The surface that the binder covers is built mostly from helices, with exposed nonpolar side chains bordered by charged and polar ones. It belongs to the SEC7 domain of ARF guanine-nucleotide exchange factor 1 from Saccharomyces cerevisiae, and the binder is a three-helix miniprotein of 78 residues. Every structure and binding effect described here is computed, not measured.

Target sequence: FNEKAKKGIQMLIEKGFIDSDSNRDIASFLFLNNGRLNKKTIGLLLCDPKKTSLLKEFIDLFDFKGLRVDEAIRILLTKFRLPGESQQIERIVEAFSSKYSADQSNDKVELEDKKAGKNGSESMTEDDIIHVQPDADSVFVLSYSIIMLNTDSHN

Starting binder: SEEEERQLRSLFEILMRRIEMARRRAGSNRAVLRFLDQHEAANRKEFPIALREGPTARLDEAERELSAILDDYRREAQ

Predicted complex (target, then binder):
């Protein structure tokens, strides 16, 4: 049990520092205070299927713009420890992949602007730019593979 | 151990299911389909090795292959 982290969160709610009904407030607390909290407990709280909104609010606090997927995963995992169950990992990676893909939207626009200087392979160049933005499914697949092949090293 | 193998098999099954879902959603997007095909092939090659030798033994090589696939995907994005 991670009673220390649960008691700490409960005390902060009782003292009015965070609102127990606000997943945004709880997520912000976990994000800013992960260094003083049990990261395994944070991971278990985030993967709770009853707390879908908490996971989303927590992931939304990151900024993955301009990062490679592997770099973004490393930053994500500085804030909590992945749970061991594959379906729990799937839930977290799904939220991560959606957020990562959404954060790269500005890069798609920037890449299209950079393309304007090339001539000679219009269809290939346009296909390359259209394919530049990593969709959430591709990010999920890559991220999940990285985690699967690194499972023992992340324990 | 048998528990580690069961967990690894469960992870692989989820990965294969999500690759198939991603392929169906990609439609005619050739860069995504190429990425998914390369990624599936890499994982199908590495999974039986990871089962036999353990994930740690294959970590650096598998990570290098997946990173190369990601770099190709990002380079096409440039």
């Amino acid at each position: 049990f991670n009673e220390k982290a649960k008691k700490g969160i409960q005390m902060l709610i009782e003292k009015g520092f965070i609102d127990s009904d606000s997943n945004r407030d709880i997520a912000s607390f976990l994000f800013l205070n992960n260094g003083r909290l049990n990261k395994k407990t944070i991971g278990l709280l985030l993967c709770d299927p009853k707390k879908t909104s908490l996971l989303k609010e927590f992931i939304d606090l990151f900024d993955f713009k301009g990062l490679r997927v592997d770099e973004a995963i490393r930053i994500l995992l500085t804030k909590f420890r992945l749970p061991g169950e594959s379906q729990q990992i799937e839930r977290i990676v799904e939220a991560f992949s959606s957020k990562y893909s959404a954060d790269q939207s500005n890069d798609k626009v920037e890449l299209e602007d950079k393309k304007a200087g090339k001539n000679g392979s219009e269809s290939m160049t346009e296909d390359d730019i259209i394919h530049v933005q990593p969709d959430a499914d591709s990010v999920f697949v890559l991220s999940y593979s990285i985690i699967m092949l690194n499972t023992d090293s992340h324990n | 151990s048998e528990e580690e193998e069961r967990q690894l098999r469960s992870l692989f099954e989820i990965l294969m299911r999500r690759i198939e879902m991603a392929r169906r959603r990609a439609g005619s997007n050739r860069a995504v389909l190429r990425f998914l095909d390369q990624h599936e092939a890499a994982n199908r090659k590495e999974f039986p090795i990871a089962l036999r030798e353990g994930p740690t033994a294959r970590l650096d090589e598998a990570e290098r292959e997946l990173s190369a696939i990601l770099d190709d995907y990002r380079r096409e994005a440039q």

Each mutant is made from the running best, initially the starting binder, and compared with it. Substitutions are carried forward only when a mutant becomes the new running best.

The combination of A62I, E63Y and R74E, in the binder's third helix, is computed to be strongly unfavorable. Beforehand, A62 rests on target L149, E63 forms a salt bridge with target R74, and the binder's own R74 lies near the like charge of target R68. The mutant cannot be placed reliably on the target, so its contacts are unknown and no single substitution can be blamed.

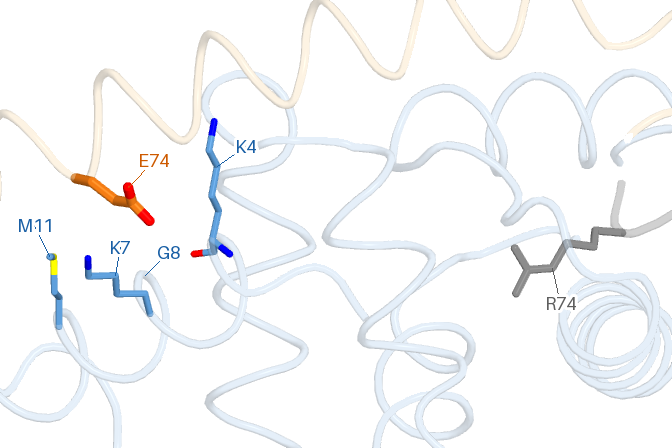
R74E is shown with the old binder laid onto the new pose, the old side chain in gray, the new in orange and target K4, K7, G8 and M11 in blue. Dashes in these pictures mark polar contacts in a single prediction; the text goes by what most predictions agree on, which may be fewer bonds.

With R18L, in the first helix, predicted affinity decreases sharply. The arginine forms salt bridges with target E90 and E94 and lies against target F140, whereas the mutant has no dependable binding mode. Leucine can neither pair with a carboxylate nor donate a hydrogen bond, which suggests that this acidic patch needs a polar partner.

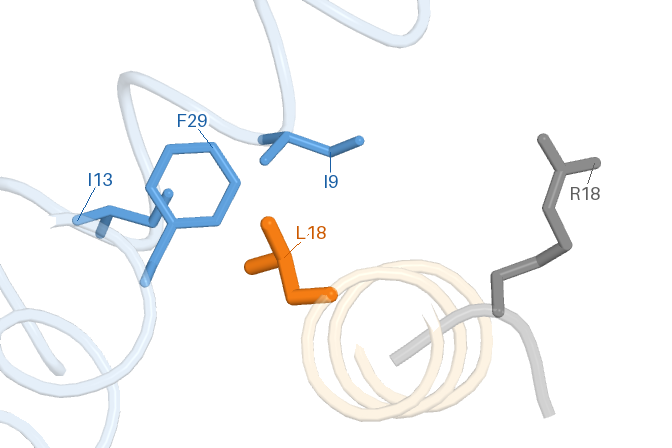
R18L is shown with target I9, I13 and F29, the old binder laid onto the new pose.

Q78L, at the binder's C-terminus, leaves predicted affinity about the same. The glutamine has no lasting contact, and the leucine only grazes target L111 and H131, probably burying too little surface to matter.

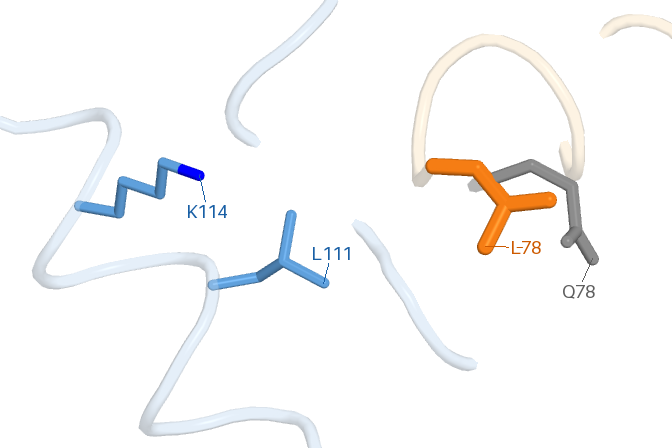
Q78L is shown with target L111 and K114.

Pairing Y73L in the third helix with Q78F is computed to be neutral. Y73 brushes target P134, D135 and S138, and the leucine touches target V132 just as lightly. Phenylalanine at position 78, like glutamine, finds no steady partner.

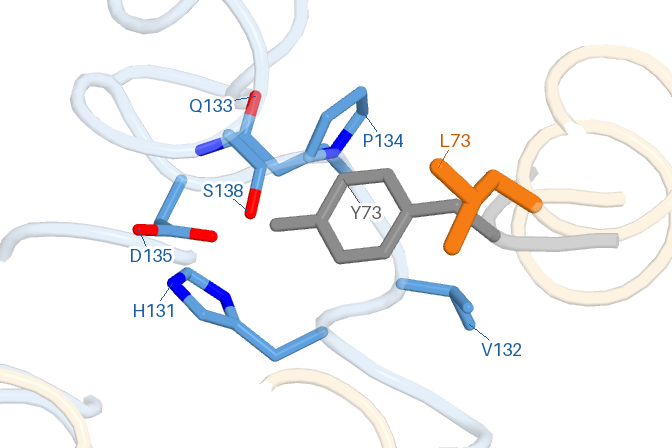
Y73L is shown beside target H131 through D135 and S138.

Y73F is expected neither to help nor to hurt. Without its hydroxyl, the ring still skims target D135 and S138, so that group appears to contribute little here. The starting binder remains the running best.

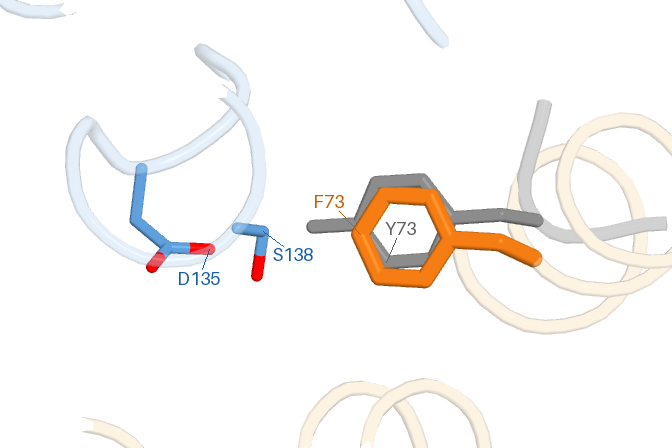
Y73F is shown with target D135 and S138, the old binder superposed on the new pose.

With L59G and E63L, both in the third helix, the modelled interface improves greatly. Position 63 trades its salt bridge with target R74 for nonpolar contact with target I146. Position 59 gives up its packing against target N150, and the glycine only just reaches target L149. Elsewhere, binder E46 meets target L149, binder R74 hydrogen bonds to target Y100, and binder E4 escapes the like charge of target D152. Leucine plausibly suits I146 better than glutamate does, and less bulk at 59 may let the helix settle, but the two effects are not separated. This mutant becomes the running best.

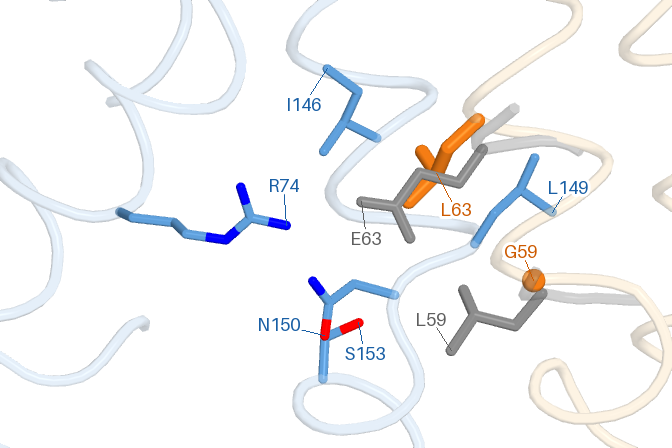
E63L and L59G are shown with target R74, I146, L149, N150 and S153.

R74T, farther along that helix, is computed to be favorable. The arginine's hydrogen bond to target Y100 gives way to threonine packing against target P134, and binder D71 gains a salt bridge with target R68. A short, uncharged side chain may fit the proline ring while making it easier for that ion pair to form. R74T joins the running best.

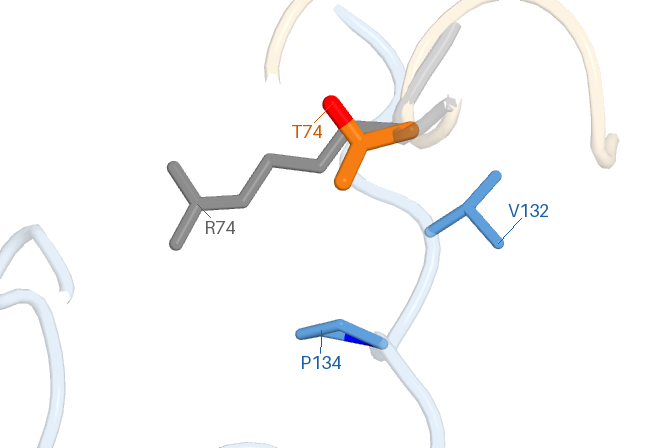
R74T is shown with target V132 and P134, the old binder overlaid on the new pose.

When A22I, Q38R and L63E are made together, one in each helix, the modelled interface deteriorates. Position 22 stays against target D137, and position 38 has no steady contact before or after. E63 still touches target I146 and gains a salt bridge with target R74 and a hydrogen bond to target N150, but it also presses against the like charge of target D70. Repulsion and the cost of desolvating a carboxylate may outweigh the new bonds, although the other substitutions could share the blame.

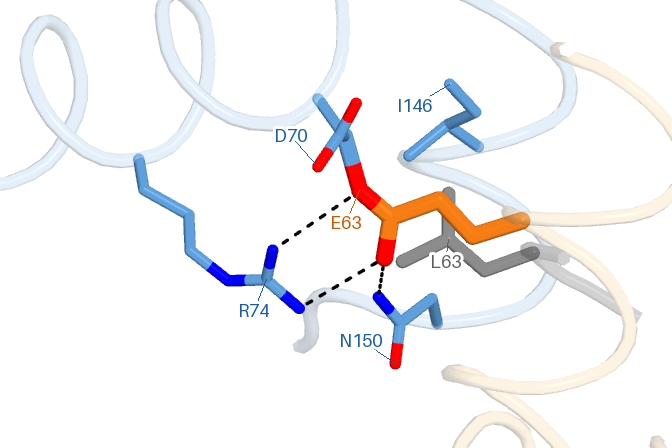
L63E is shown among target D70, R74, I146 and N150.

With H39M, L70M and the reversion T74R, predicted affinity increases. In the second helix, M39 keeps the histidine's contacts with target V141 and L142 but loses its hydrogen bond to target S145. In the third, M70 stays on target L142 and exchanges target V69 for P134 and S138. Binder R74 recovers its hydrogen bond to target Y100 while also covering P134, and binder F47 and L66 gain contacts with target M148 and I146, respectively. Flexible methionines may mold well to this nonpolar surface, though no substitution is tested alone here. All three pass into the running best.

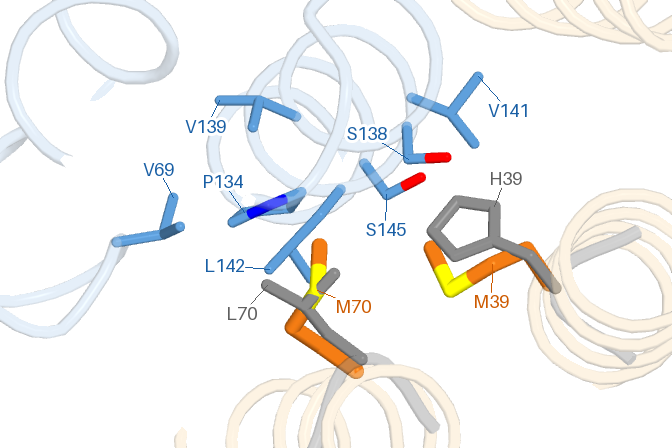
L70M and H39M are shown with target V69, P134, S138, V139, V141, L142 and S145.

V32L, in the second helix, makes little difference to predicted affinity. Valine and leucine both make only glancing contact with target D135 and S138, a polar edge that seems to offer little to an extra carbon.

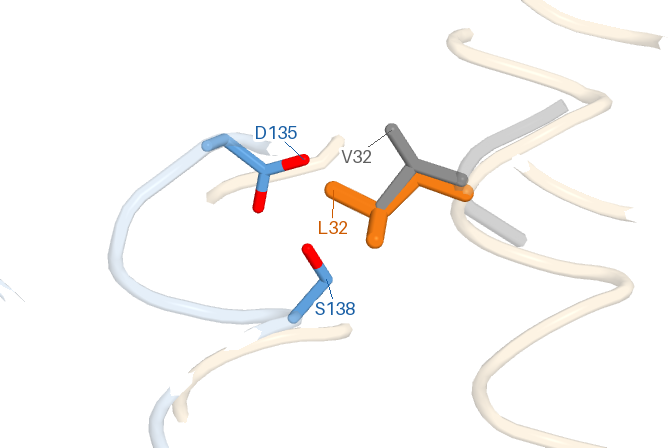
V32L is shown near target D135 and S138.

Together, S10E, A22I and M39L are expected to hurt considerably. In the first helix, E10 keeps the serine's hydrogen bond to target S86 and adds packing there, while I22 reaches target V141 as well as D137. L39 covers target V141 and L142 as methionine does. These contacts do not explain the loss. Nearby, however, binder I14 leaves target Q87 and E90, and binder R18 picks up target D137 and V141, so the larger residues at 10 and 22 may disturb the seating of the first helix.

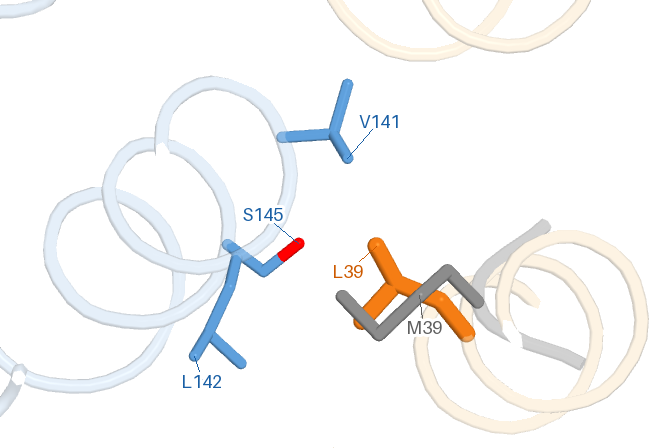
M39L is shown with target V141, L142 and S145.

Y73F, made this time in the current running best, is computed to be neutral. Here the tyrosine hydrogen bonds to target D135, and the phenylalanine leans on target S138 instead. The hydrogen bond may be worth little in competition with water, or the new packing may make up for it.

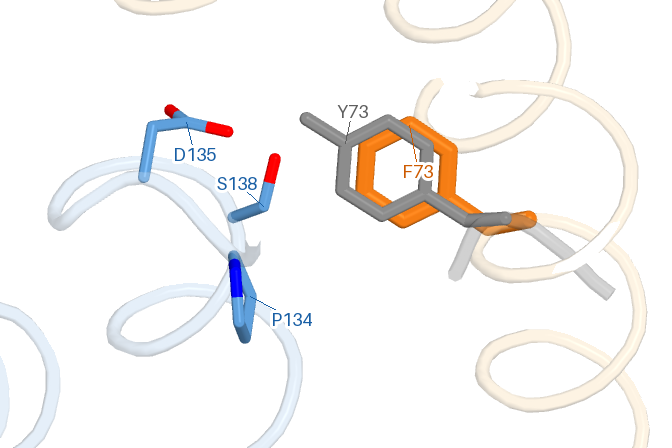
Y73F is shown with target P134, D135 and S138.

With M39L and the reversions G59L and M70L, the modelled interface deteriorates markedly. L39 retains target V141 and L142, and L70 turns from target P134 and S138 back to V69 while keeping L142. L59 bears on target L149, which the glycine hardly reaches. The binder shifts on the target, and its E46 loses contact with L149. Bulk at 59 may push the binder out of place, and leucine at 70 may lack methionine's reach, but their shares are unknown.

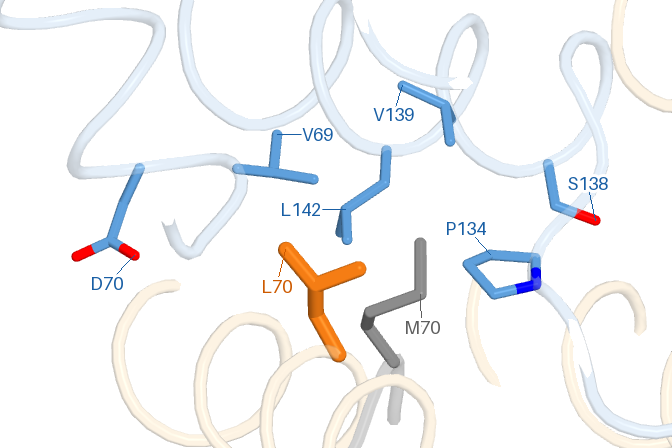
M70L is shown with target V69, D70, P134, S138, V139 and L142.

P55G and T56S, at the start of the third helix, leave predicted affinity essentially unchanged. Both original residues rest against target T151. In their place, the backbone of G55 hydrogen bonds to target D152, and S56 bonds to the backbone of target S153. This looks like an even exchange of packing for polar contacts.

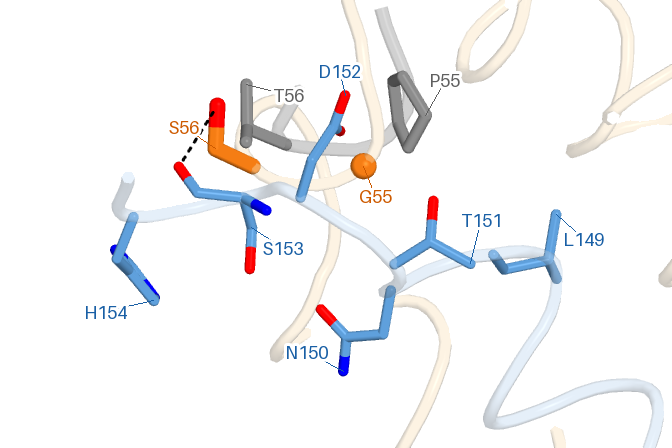
P55G and T56S are shown along target L149 through H154.

Combining I19M in the first helix with E46W in the second has no clear computed effect. Methionine takes over the contact with target V141, and tryptophan the contact with target L149. Both side chains are accommodated, but neither finds an additional partner.

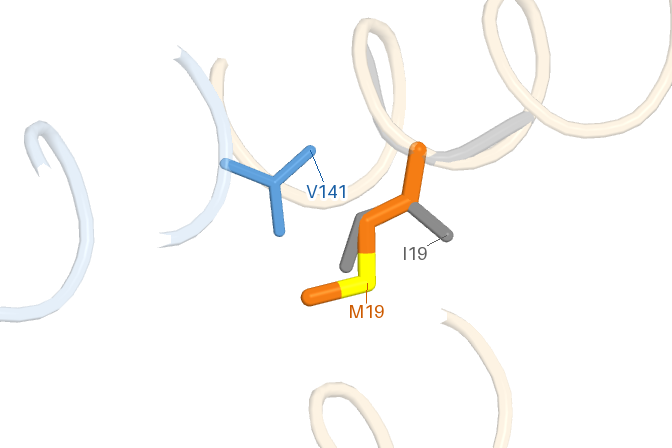
I19M is shown with target V141.

With R18H and D71W, the modelled interface holds about level. Histidine replaces the arginine's salt bridges with a hydrogen bond to target E90 and packing against E94, and it stays on target F140. In the third helix, W71 loses the aspartate's salt bridge with target R68 and makes no steady contact. Compared with R18L, albeit in a different background, this suggests that position 18 needs polar bonding more than it needs arginine itself.

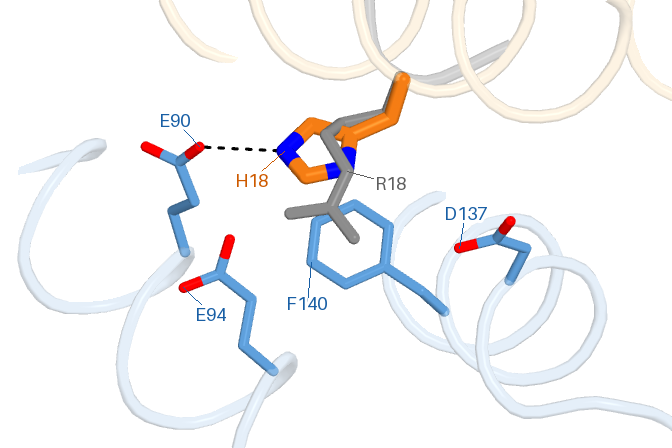
R18H is shown with target E90, E94, D137 and F140.

Q38R with M39L, both in the second helix, is expected to make little difference. Neither residue at 38 engages the target steadily, and leucine at 39 preserves the contacts with target V141 and L142. The large losses in the earlier mutants containing M39L therefore probably depend on the accompanying substitutions.

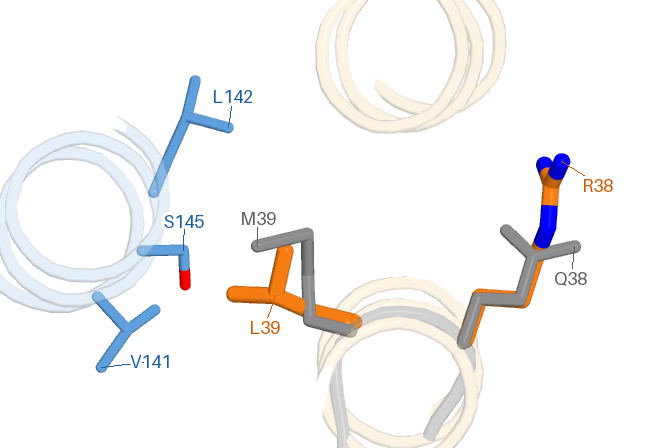
M39L and Q38R are shown with target V141, L142 and S145.

I14V in the first helix, together with S67N in the third, is computed to be neutral. The smaller valine keeps target E90 and Y144 but no longer reaches S86 and Q87. The asparagine hydrogen bonds to target D70, which the serine merely brushes. The changes may offset one another, or both may be minor.

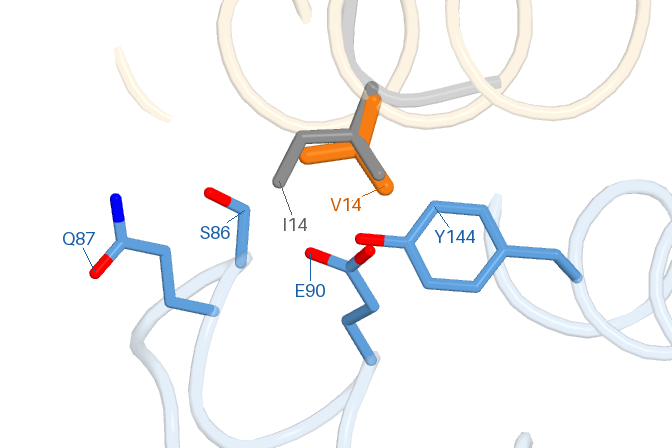
I14V is shown with target S86, Q87, E90 and Y144.

The best design overall carries H39M, L59G, E63L and L70M, with position 74 returned to arginine. It is computed to be far better than the starting binder, and its interface is predicted with confidence.

Final binder: SEEEERQLRSLFEILMRRIEMARRRAGSNRAVLRFLDQMEAANRKEFPIALREGPTARGDEALRELSAIMDDYRREAQ

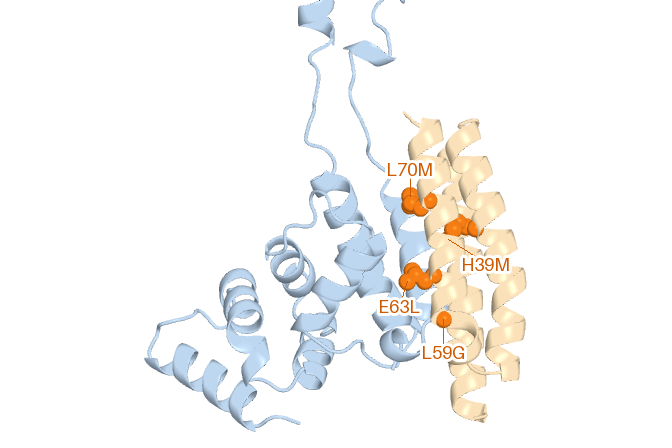
The whole final complex is shown with the target in pale blue, the binder in pale orange and the side chains that differ from the start as orange spheres.

The predictions favor a binder that covers the target's nonpolar stretch from V141 to L149 with hydrophobic side chains. Binder L11, F12, I14, L15 and I19 together cover target V141, Y144 and M148, while binder M39, L63, L66 and M70 extend the cover over target L142 and I146. Several of these positions are never varied, so their importance is inferred from contacts alone. The favored combination has glycine at 59, leucine at 63 and methionine at 70, with methionine or leucine acceptable at 39. Beside this core, binder position 18 appears to need a hydrogen-bond donor, such as arginine or histidine, facing target E90 and E94. Binder position 74 reaches target P134 as either threonine or arginine, and each features in a favorable mutant.

The predictions argue most directly against leucine at 18. Glutamate at 63, restored leucines at 59 and 70, and the pairing of glutamate at 10 with isoleucine at 22 are also disfavored, though only on evidence from combined substitutions. Added hydrophobicity at the peripheral binder positions 32, 73 and 78 brings no computed gain, so nonpolar side chains are expected to serve best where they meet the target's own nonpolar surface.